Fitting a helical minibinder to a DUF211 protein

How can a small helical protein grip a surface where greasy side chains and exposed backbone lie among charged groups? Covering nonpolar atoms is favorable, but stripping water from a polar group is costly unless it finds a new partner. A site built from strands, loops and a helix poses this problem on a DUF211 domain-containing protein from Candidatus Bathyarchaeota.

Target sequence: MERSVIRRLVLDVLKPHEPSLPEFASHVCKTPGVNSVNVMLVEMDEKTESLRVIVEGDEIDFELLKKNLGECGAVIHSVDEVVVSRPVPEGSRS

Starting binder, 63 residues: DFERLVRRRRAELERELNAQGGGATIAEAVEILVDIVAPEPISKPDRRRLYKELQKFLIEIRA

Computed backbone of the complex, before any changes:
């Protein structure tokens, strides 16, 4: 059977004010299988921030990603979009 | 609503976290407490509000 991998996630994330968005994005991007992270501030409350986080990669490990987010105190409230595909052939870029 | 509920149950929620042992991240703790506070399915907007209140609570007790 052919396997599938997670290529893209759009997440509704709730984060404490620290770390900053650049630091948070960098930390998330260190997750194996992640190639890029886009973080957008949607709403700011007294102690928390609501973020739209777009994670793209070749083979994203969702459980490890969730663990790494948790290290920053961030919580995934919902997964709003998931893209899975067969693995990308080596050297493919479009 | 959830703010008052979490505040009212503060001692209970702290006890439940202590029973889980040390080392839980805020994310792990939120998931544990969500199941305690709302054991039955609730709407997505309500769930989001509960997540926010629990995260705020956890930030406060760990500060």
């Amino acid at each position: 059977m052919e396997r599938s991998v997670i290529r893209r996630l759009v997440l509704d994330v709730l984060k404490p004010h620290e770390p900053s968005l650049p630091e948070f994005a960098s930390h998330v991007c260190k997750t194996p299988g992640v190639n890029s992270v886009n973080v957008m501030l949607v709403e700011m409350d007294e102690k928390t921030e609501s973020l739209r986080v777009i994670v793209e990669g070749d083979e994203i490990d969702f459980e490890l990603l969730k663990k790494n987010l948790g290290e920053c105190g961030a919580v995934i409230h919902s997964v709003d979009e998931v893209v899975v595909s067969r693995p990308v052939p080596e050297g493919s870029r479009s | 609503d959830f703010e008052r509920l979490v505040r009212r149950r503060r001692a209970e929620l702290e006890r439940e976290l202590n029973a889980q042992g040390g080392g839980a991240t805020i994310a792990e703790a939120v998931e544990i407490l969500v199941d305690i506070v709302a054991p039955e399915p609730i709407s997505k907007p309500d769930r989001r509000r509960l997540y926010k209140e629990l995260q705020k609570f956890l930030i406060e007790i760990r500060a």

All structures and outcomes here come from computational prediction and assessment of the interface, not from measurement. Each design edits the best binder so far, called the parent sequence. The starting binder cannot be reliably placed on the target, so its contacts are unknown.

What does p.Lys56Arg do, exchanging one positive side chain for another in binder helix 3?

Prediction: Computed binding is essentially unchanged, and the edit is not kept. The binder's placement remains uncertain.

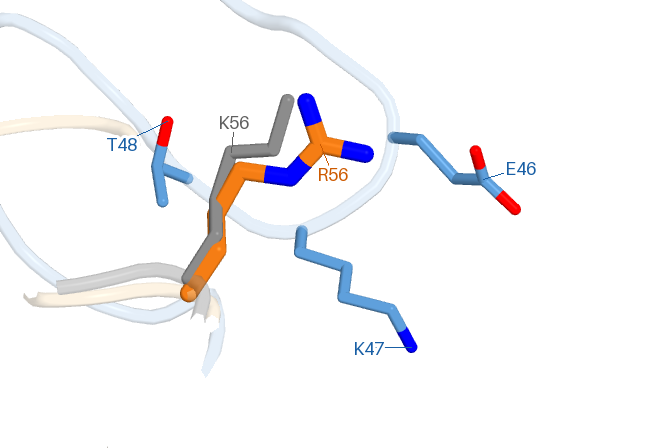
Edit p.Lys56Arg, with the old side chain gray, the new one orange, and target Glu46, Lys47 and Thr48 blue. Throughout, dashed lines are the polar contacts of just the one model drawn; the description keeps to bonds found in a majority of the models.

What happens when p.Arg48Gln removes a positive charge from helix 3 and p.Ile59Asp turns a nonpolar residue there acidic?

Prediction: Computed binding goes down, and the parent sequence stays. No dependable contacts are available to explain the loss.

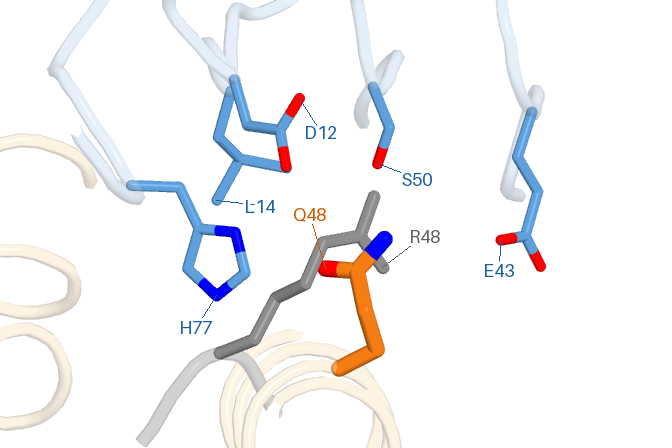
Edit p.Arg48Gln with target Asp12, Glu43 and His77.

How does helix 3 respond to a charge reversal, p.Lys52Glu, combined with p.Glu60Pro near its end?

Prediction: The pair lowers computed binding and is dropped. Proline may fray the helix, but without a settled placement this is conjecture.

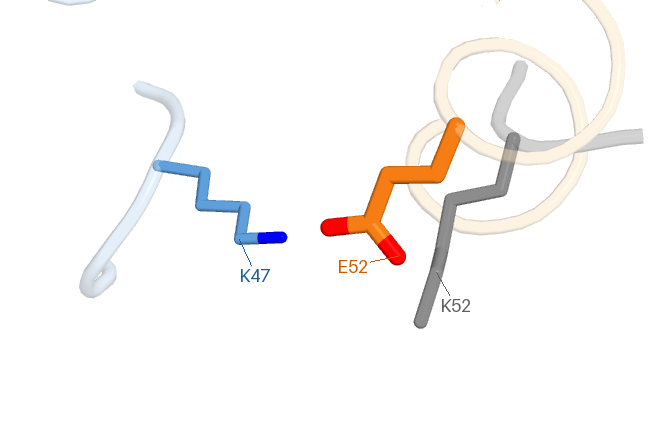
Edit p.Lys52Glu with target Lys47, the old binder overlaid on the new pose.

What follows from p.Glu31Leu in helix 2, alongside the charge-preserving p.Arg47Lys and p.Glu60Asp in helix 3?

Prediction: Again computed binding goes down, so none is kept. The complex is too uncertain to suggest why.

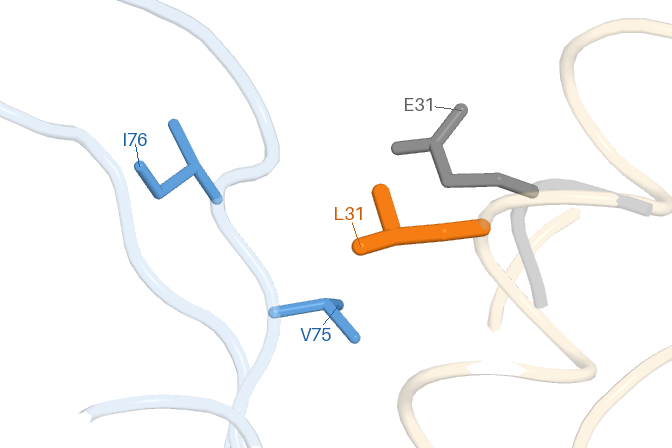
Edit p.Glu31Leu with target Val75 and Ile76.

Suppose p.Ala27Arg adds a positive charge to helix 2 while p.Lys44Thr removes one from helix 3. What results?

Prediction: Computed binding falls, with no trustworthy interface to interpret. The starting binder remains the parent sequence.

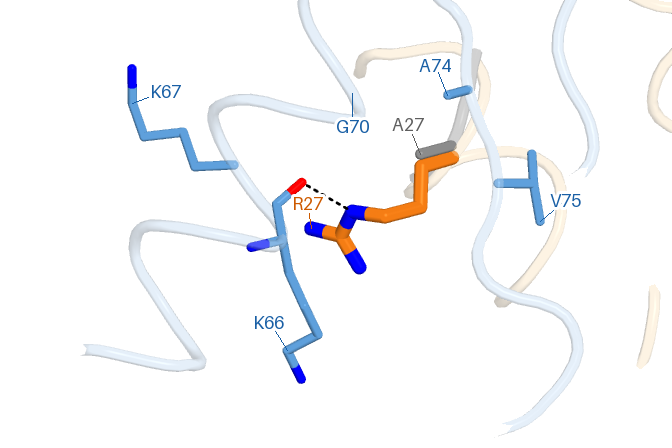
Edit p.Ala27Arg with target Lys67, Gly70 and Val75.

What about a smaller, polar residue in helix 2, p.Val34Ser, together with p.Arg48Lys in helix 3?

Prediction: Computed binding goes up, and both edits enter the parent sequence. The binder now has a defined position, in which its Lys48 forms a salt bridge with target Glu43, hydrogen-bonds to target Ser50 and rests against target His77. Binder Ser34 only grazes target Val75. Lysine's compact charged tip may suit this polar patch, although neither edit is tested alone.

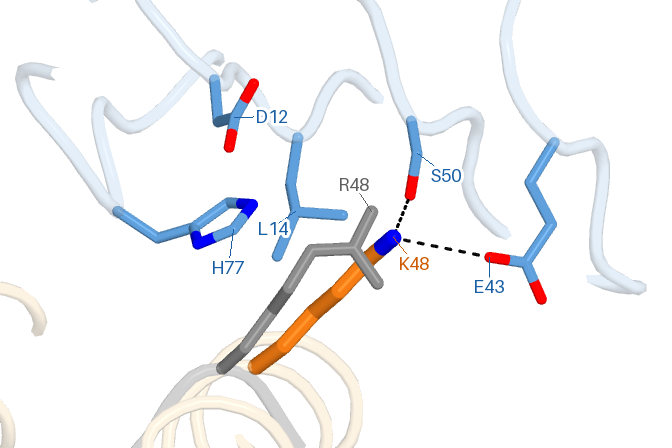
Edit p.Arg48Lys with target Glu43, Ser50 and His77.

Binder Ala27 lies against target Gly70 and Glu71, while binder Lys48 engages target Glu43, Ser50 and His77. What do p.Ala27Tyr and p.Lys48Gln do?

Prediction: Computed binding drops steeply, and both are discarded. The placement becomes uncertain again. A ring may crowd the target helix, and glutamine cannot form a salt bridge; either could contribute.

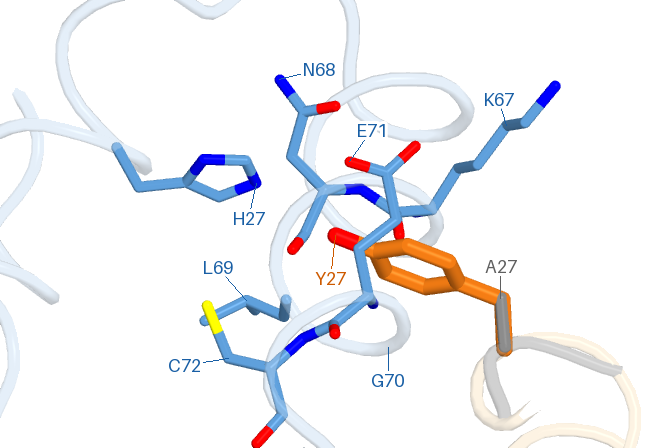
Edit p.Ala27Tyr overlaid on the earlier pose, with target Gly70 and Glu71.

In helix 2, Ala27 meets the target helix and Ser34 brushes target Val75. How do p.Ala27Ser and p.Ser34Leu fare?

Prediction: Computed binding goes far down, leaving the parent sequence as it is. No reliable arrangement survives. Both side chains grow, so space on this face may be tight.

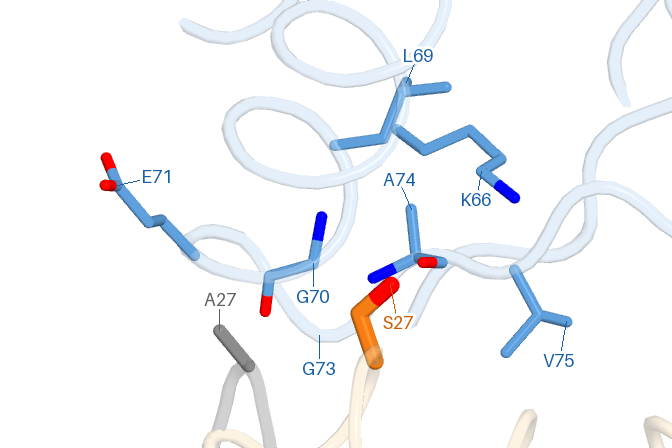
Edit p.Ala27Ser overlaid on the earlier pose, with target Gly70, Glu71 and Val75.

Binder Tyr51, in helix 3, covers the target strand residues Leu14, Val75 and His77. What is the effect of p.Tyr51Met?

Prediction: Computed binding goes up sharply, and this single edit is carried forward. Met51 retains contact with target Val75 and His77. Nearby, binder Lys48 switches its salt bridge from target Glu43 to Asp12 and reaches target Leu14, while binder Lys44 settles against target His77. A flexible nonpolar chain probably lets the helix seat better than a rigid ring does.

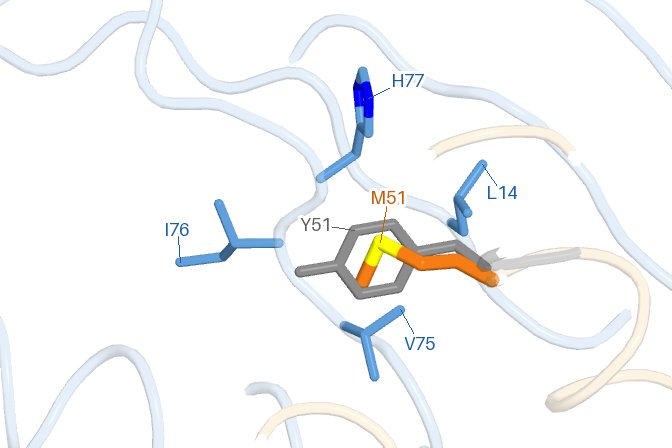
Edit p.Tyr51Met with target Leu14, Val75 and His77.

One turn along, binder Gln55 hydrogen-bonds to the backbone of target Leu14 and Gly73, and touches target Leu14, Lys15 and Thr48. What does p.Gln55Trp bring?

Prediction: A large fall in computed binding rules it out. Tryptophan contacts target Pro16 and Thr48 and keeps the Gly73 bond, but leaves Leu14 and Lys15. Binder Lys48 returns from target Asp12 to Glu43, and binder Ile59 loses target Pro16. The bulky ring seems to disturb its neighbors' fit.

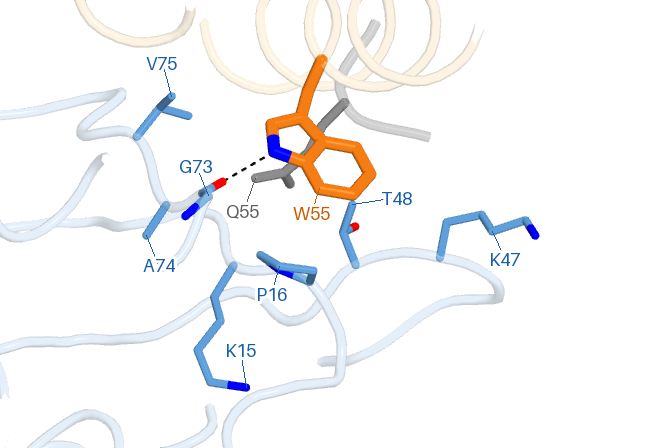
Edit p.Gln55Trp with target Pro16, Thr48 and Gly73.

Binder Lys48 now contacts target Asp12, Leu14, Ser50 and His77, and binder Met51 sits on target Val75 and His77. What comes of p.Lys48Thr with p.Met51Leu?

Prediction: Computed binding goes down heavily, and neither is kept. The binder loses its defined position. Short, neutral threonine cannot replace the salt bridge, and branched leucine may fit differently from methionine, but their effects are not separated.

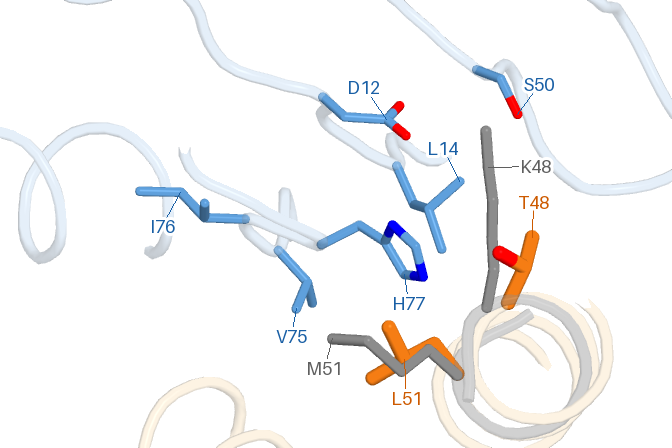
Edits p.Lys48Thr and p.Met51Leu with target Asp12, Val75 and His77.

Binder Lys44 pairs with target Asp80 and contacts target His77, binder Ala27 meets target Gly70 and Glu71, and binder Gln55 bonds to target backbone. What follows from p.Ala27Gln, p.Lys44Gln and p.Gln55Ser?

Prediction: Computed binding is much lower, so the parent sequence stands. The binder shifts, bringing its Gln27 to target Lys67 and its Ser55 to target Val75, while its Gln44 finds no lasting partner. Changing several attachment points at once probably lets it slide.

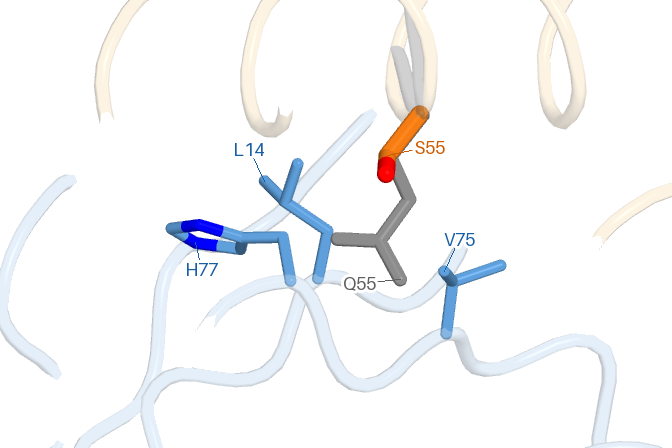
Edit p.Gln55Ser with target Leu14, Val75 and His77, the old binder overlaid on the new pose.

What if p.Lys44Tyr and p.Gln55Tyr replace, respectively, the partner of target Asp80 and the residue bonded to target Leu14 and Gly73?

Prediction: Computed binding goes down, and the design is set aside. Binder Tyr44 touches target Ser78 and bonds to the backbone of target Val79, but the salt bridge is gone. Binder Tyr55 adds target Val75 while losing the hydrogen bond to Leu14. Helix 2 gives up contacts with target Gly70 and Glu71, suggesting that the rings are accommodated at its expense.

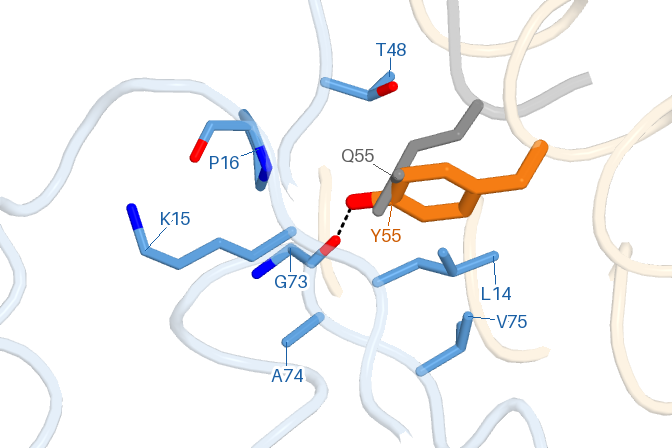
Edit p.Gln55Tyr with target Leu14, Gly73 and Val75.

Binder Leu33, in helix 2, makes only glancing contact with target Val75. What does p.Leu33Arg do?

Prediction: Computed binding plunges, and leucine stays. The placement turns uncertain, which so faint a contact does not explain. Leucine may support the binder's own fold, where a buried charge would be costly.

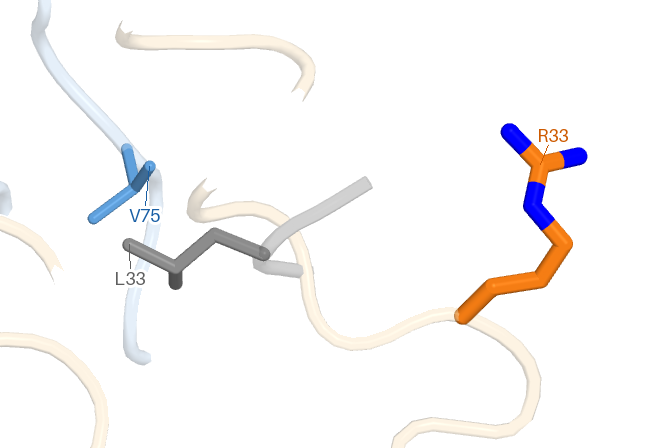
Edit p.Leu33Arg overlaid on the earlier pose, with target Val75.

Binder Ile26 touches target Glu71 and Gly73, binder Val30 lies over target Gly70, Gly73 and Val75, and binder Gln55 bonds to target backbone. How do p.Ile26Pro, p.Val30Thr and p.Gln55Leu fare?

Prediction: Together they raise computed binding, and all join the parent sequence. Pro26 keeps target Glu71, and Thr30 retains valine's partners. Leu55 gives up the hydrogen bonds but still nestles against target Leu14, Lys15 and Thr48. Binder Lys56 takes over the salt bridge to target Asp45 from binder Lys52. A snug nonpolar fit at position 55 may compensate for the lost bonds, though the gain belongs to the whole set.

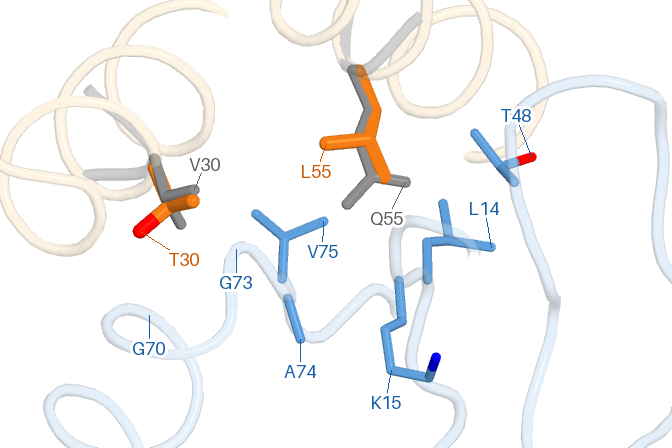
Edits p.Gln55Leu and p.Val30Thr with target Leu14, Thr48, Gly70 and Val75.

Binder Arg47, in helix 3, leans on target His77 and hydrogen-bonds to its backbone. What happens with p.Arg47Ser?

Prediction: Computed binding holds about level, and arginine is retained. Serine also hydrogen-bonds to target His77, and neighboring contacts rearrange, so a long positive side chain appears dispensable here.

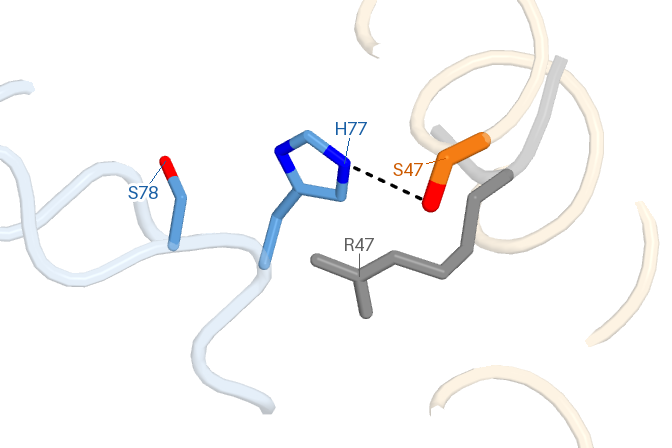
Edit p.Arg47Ser with target His77 and Ser78.

Binder Pro26 touches target Glu71, binder Lys48 pairs with target Asp12, and binder Lys56 pairs with the target loop's Asp45 and Glu46. What do p.Pro26Ile, p.Lys48Arg and p.Lys56Glu yield?

Prediction: Computed binding goes down, and none is adopted. Ile26 regains target Gly73. Arg48 keeps target Asp12 but loses Ser50 and Leu14, while Glu56 loses the loop salt bridges. Repulsion from the acidic loop and a poorer fit for arginine are both plausible causes.

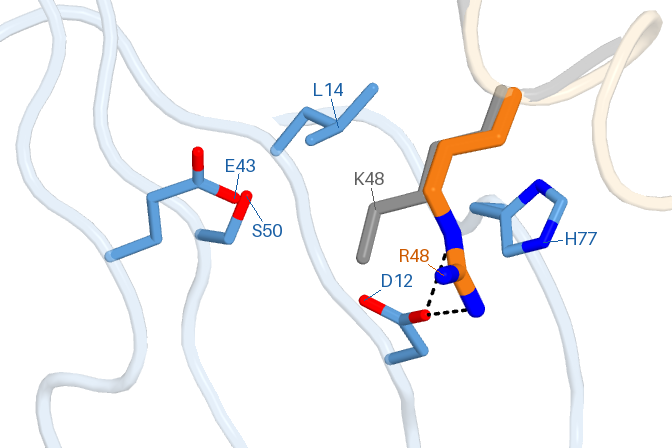
Edit p.Lys48Arg with target Asp12, Leu14 and Ser50.

With binder Pro26 against target Glu71 and binder Thr30 over target Gly70, Gly73 and Val75, what results from p.Pro26Gln and p.Thr30Lys?

Prediction: Computed binding goes far down, and both are rejected. Gln26 bonds to the backbone of target Glu71, Lys30 keeps threonine's partners, and binder Lys56 loses its salt bridge to target Glu46. These changes hardly explain so large a loss, though partly burying lysine's charge might.

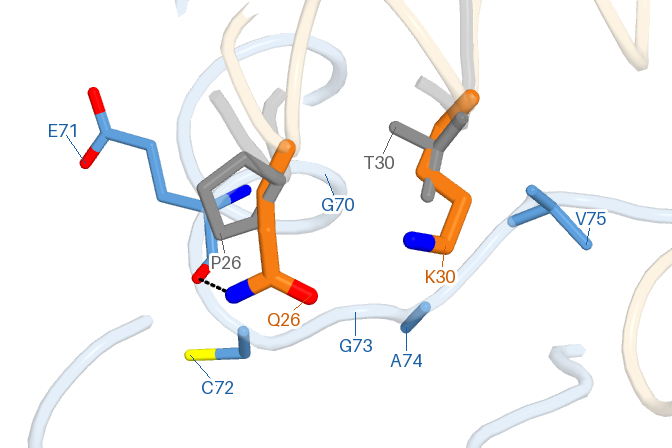
Edits p.Thr30Lys and p.Pro26Gln with target Gly70, Glu71 and Val75.

The best design carries p.Ile26Pro, p.Val30Thr, p.Val34Ser, p.Arg48Lys, p.Tyr51Met and p.Gln55Leu. Its computed binding is far above that of the start, and its interface is confidently predicted.

Final sequence: DFERLVRRRRAELERELNAQGGGATPAEATEILSDIVAPEPISKPDRKRLMKELLKFLIEIRA

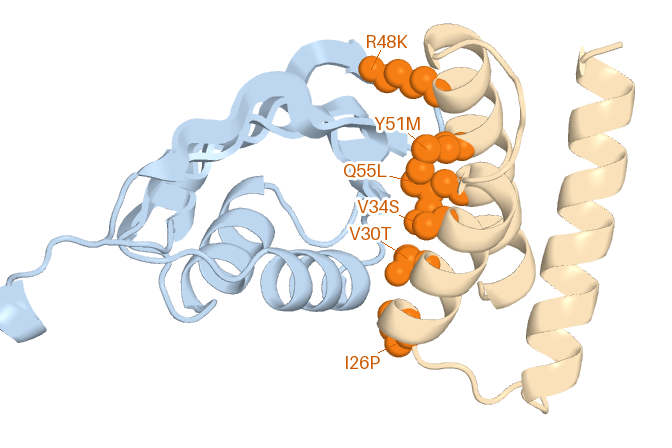
The final complex, with the target pale blue, the binder pale orange and side chains that differ from the start as orange spheres.

The predictions favor a binder whose helix 3 offers nonpolar side chains flanked by lysines. Met51, the clearest individual gain, covers target Val75 and His77, Leu55 meets target Leu14, Lys15 and Thr48, and Ile59 reaches target Pro16. Around them, binder Lys44, Lys48 and Lys52 pair with target Asp80, Asp12 and Glu43 respectively, and binder Lys56 with target Asp45 and Glu46. Binder position 47 accepts either arginine or serine as a hydrogen-bond partner for target His77.

On helix 2, the predictions favor compact residues, with Pro26, Ala27 and Thr30 against the target surface around Gly70, and with Leu33 and Ser34 retained. They disfavor tyrosine at binder position 51, tryptophan at 55 and arginine at 33. Less certainly, because the evidence comes from combined edits, they argue against enlarging positions 27 and 30 or replacing the interface lysines with neutral or acidic residues.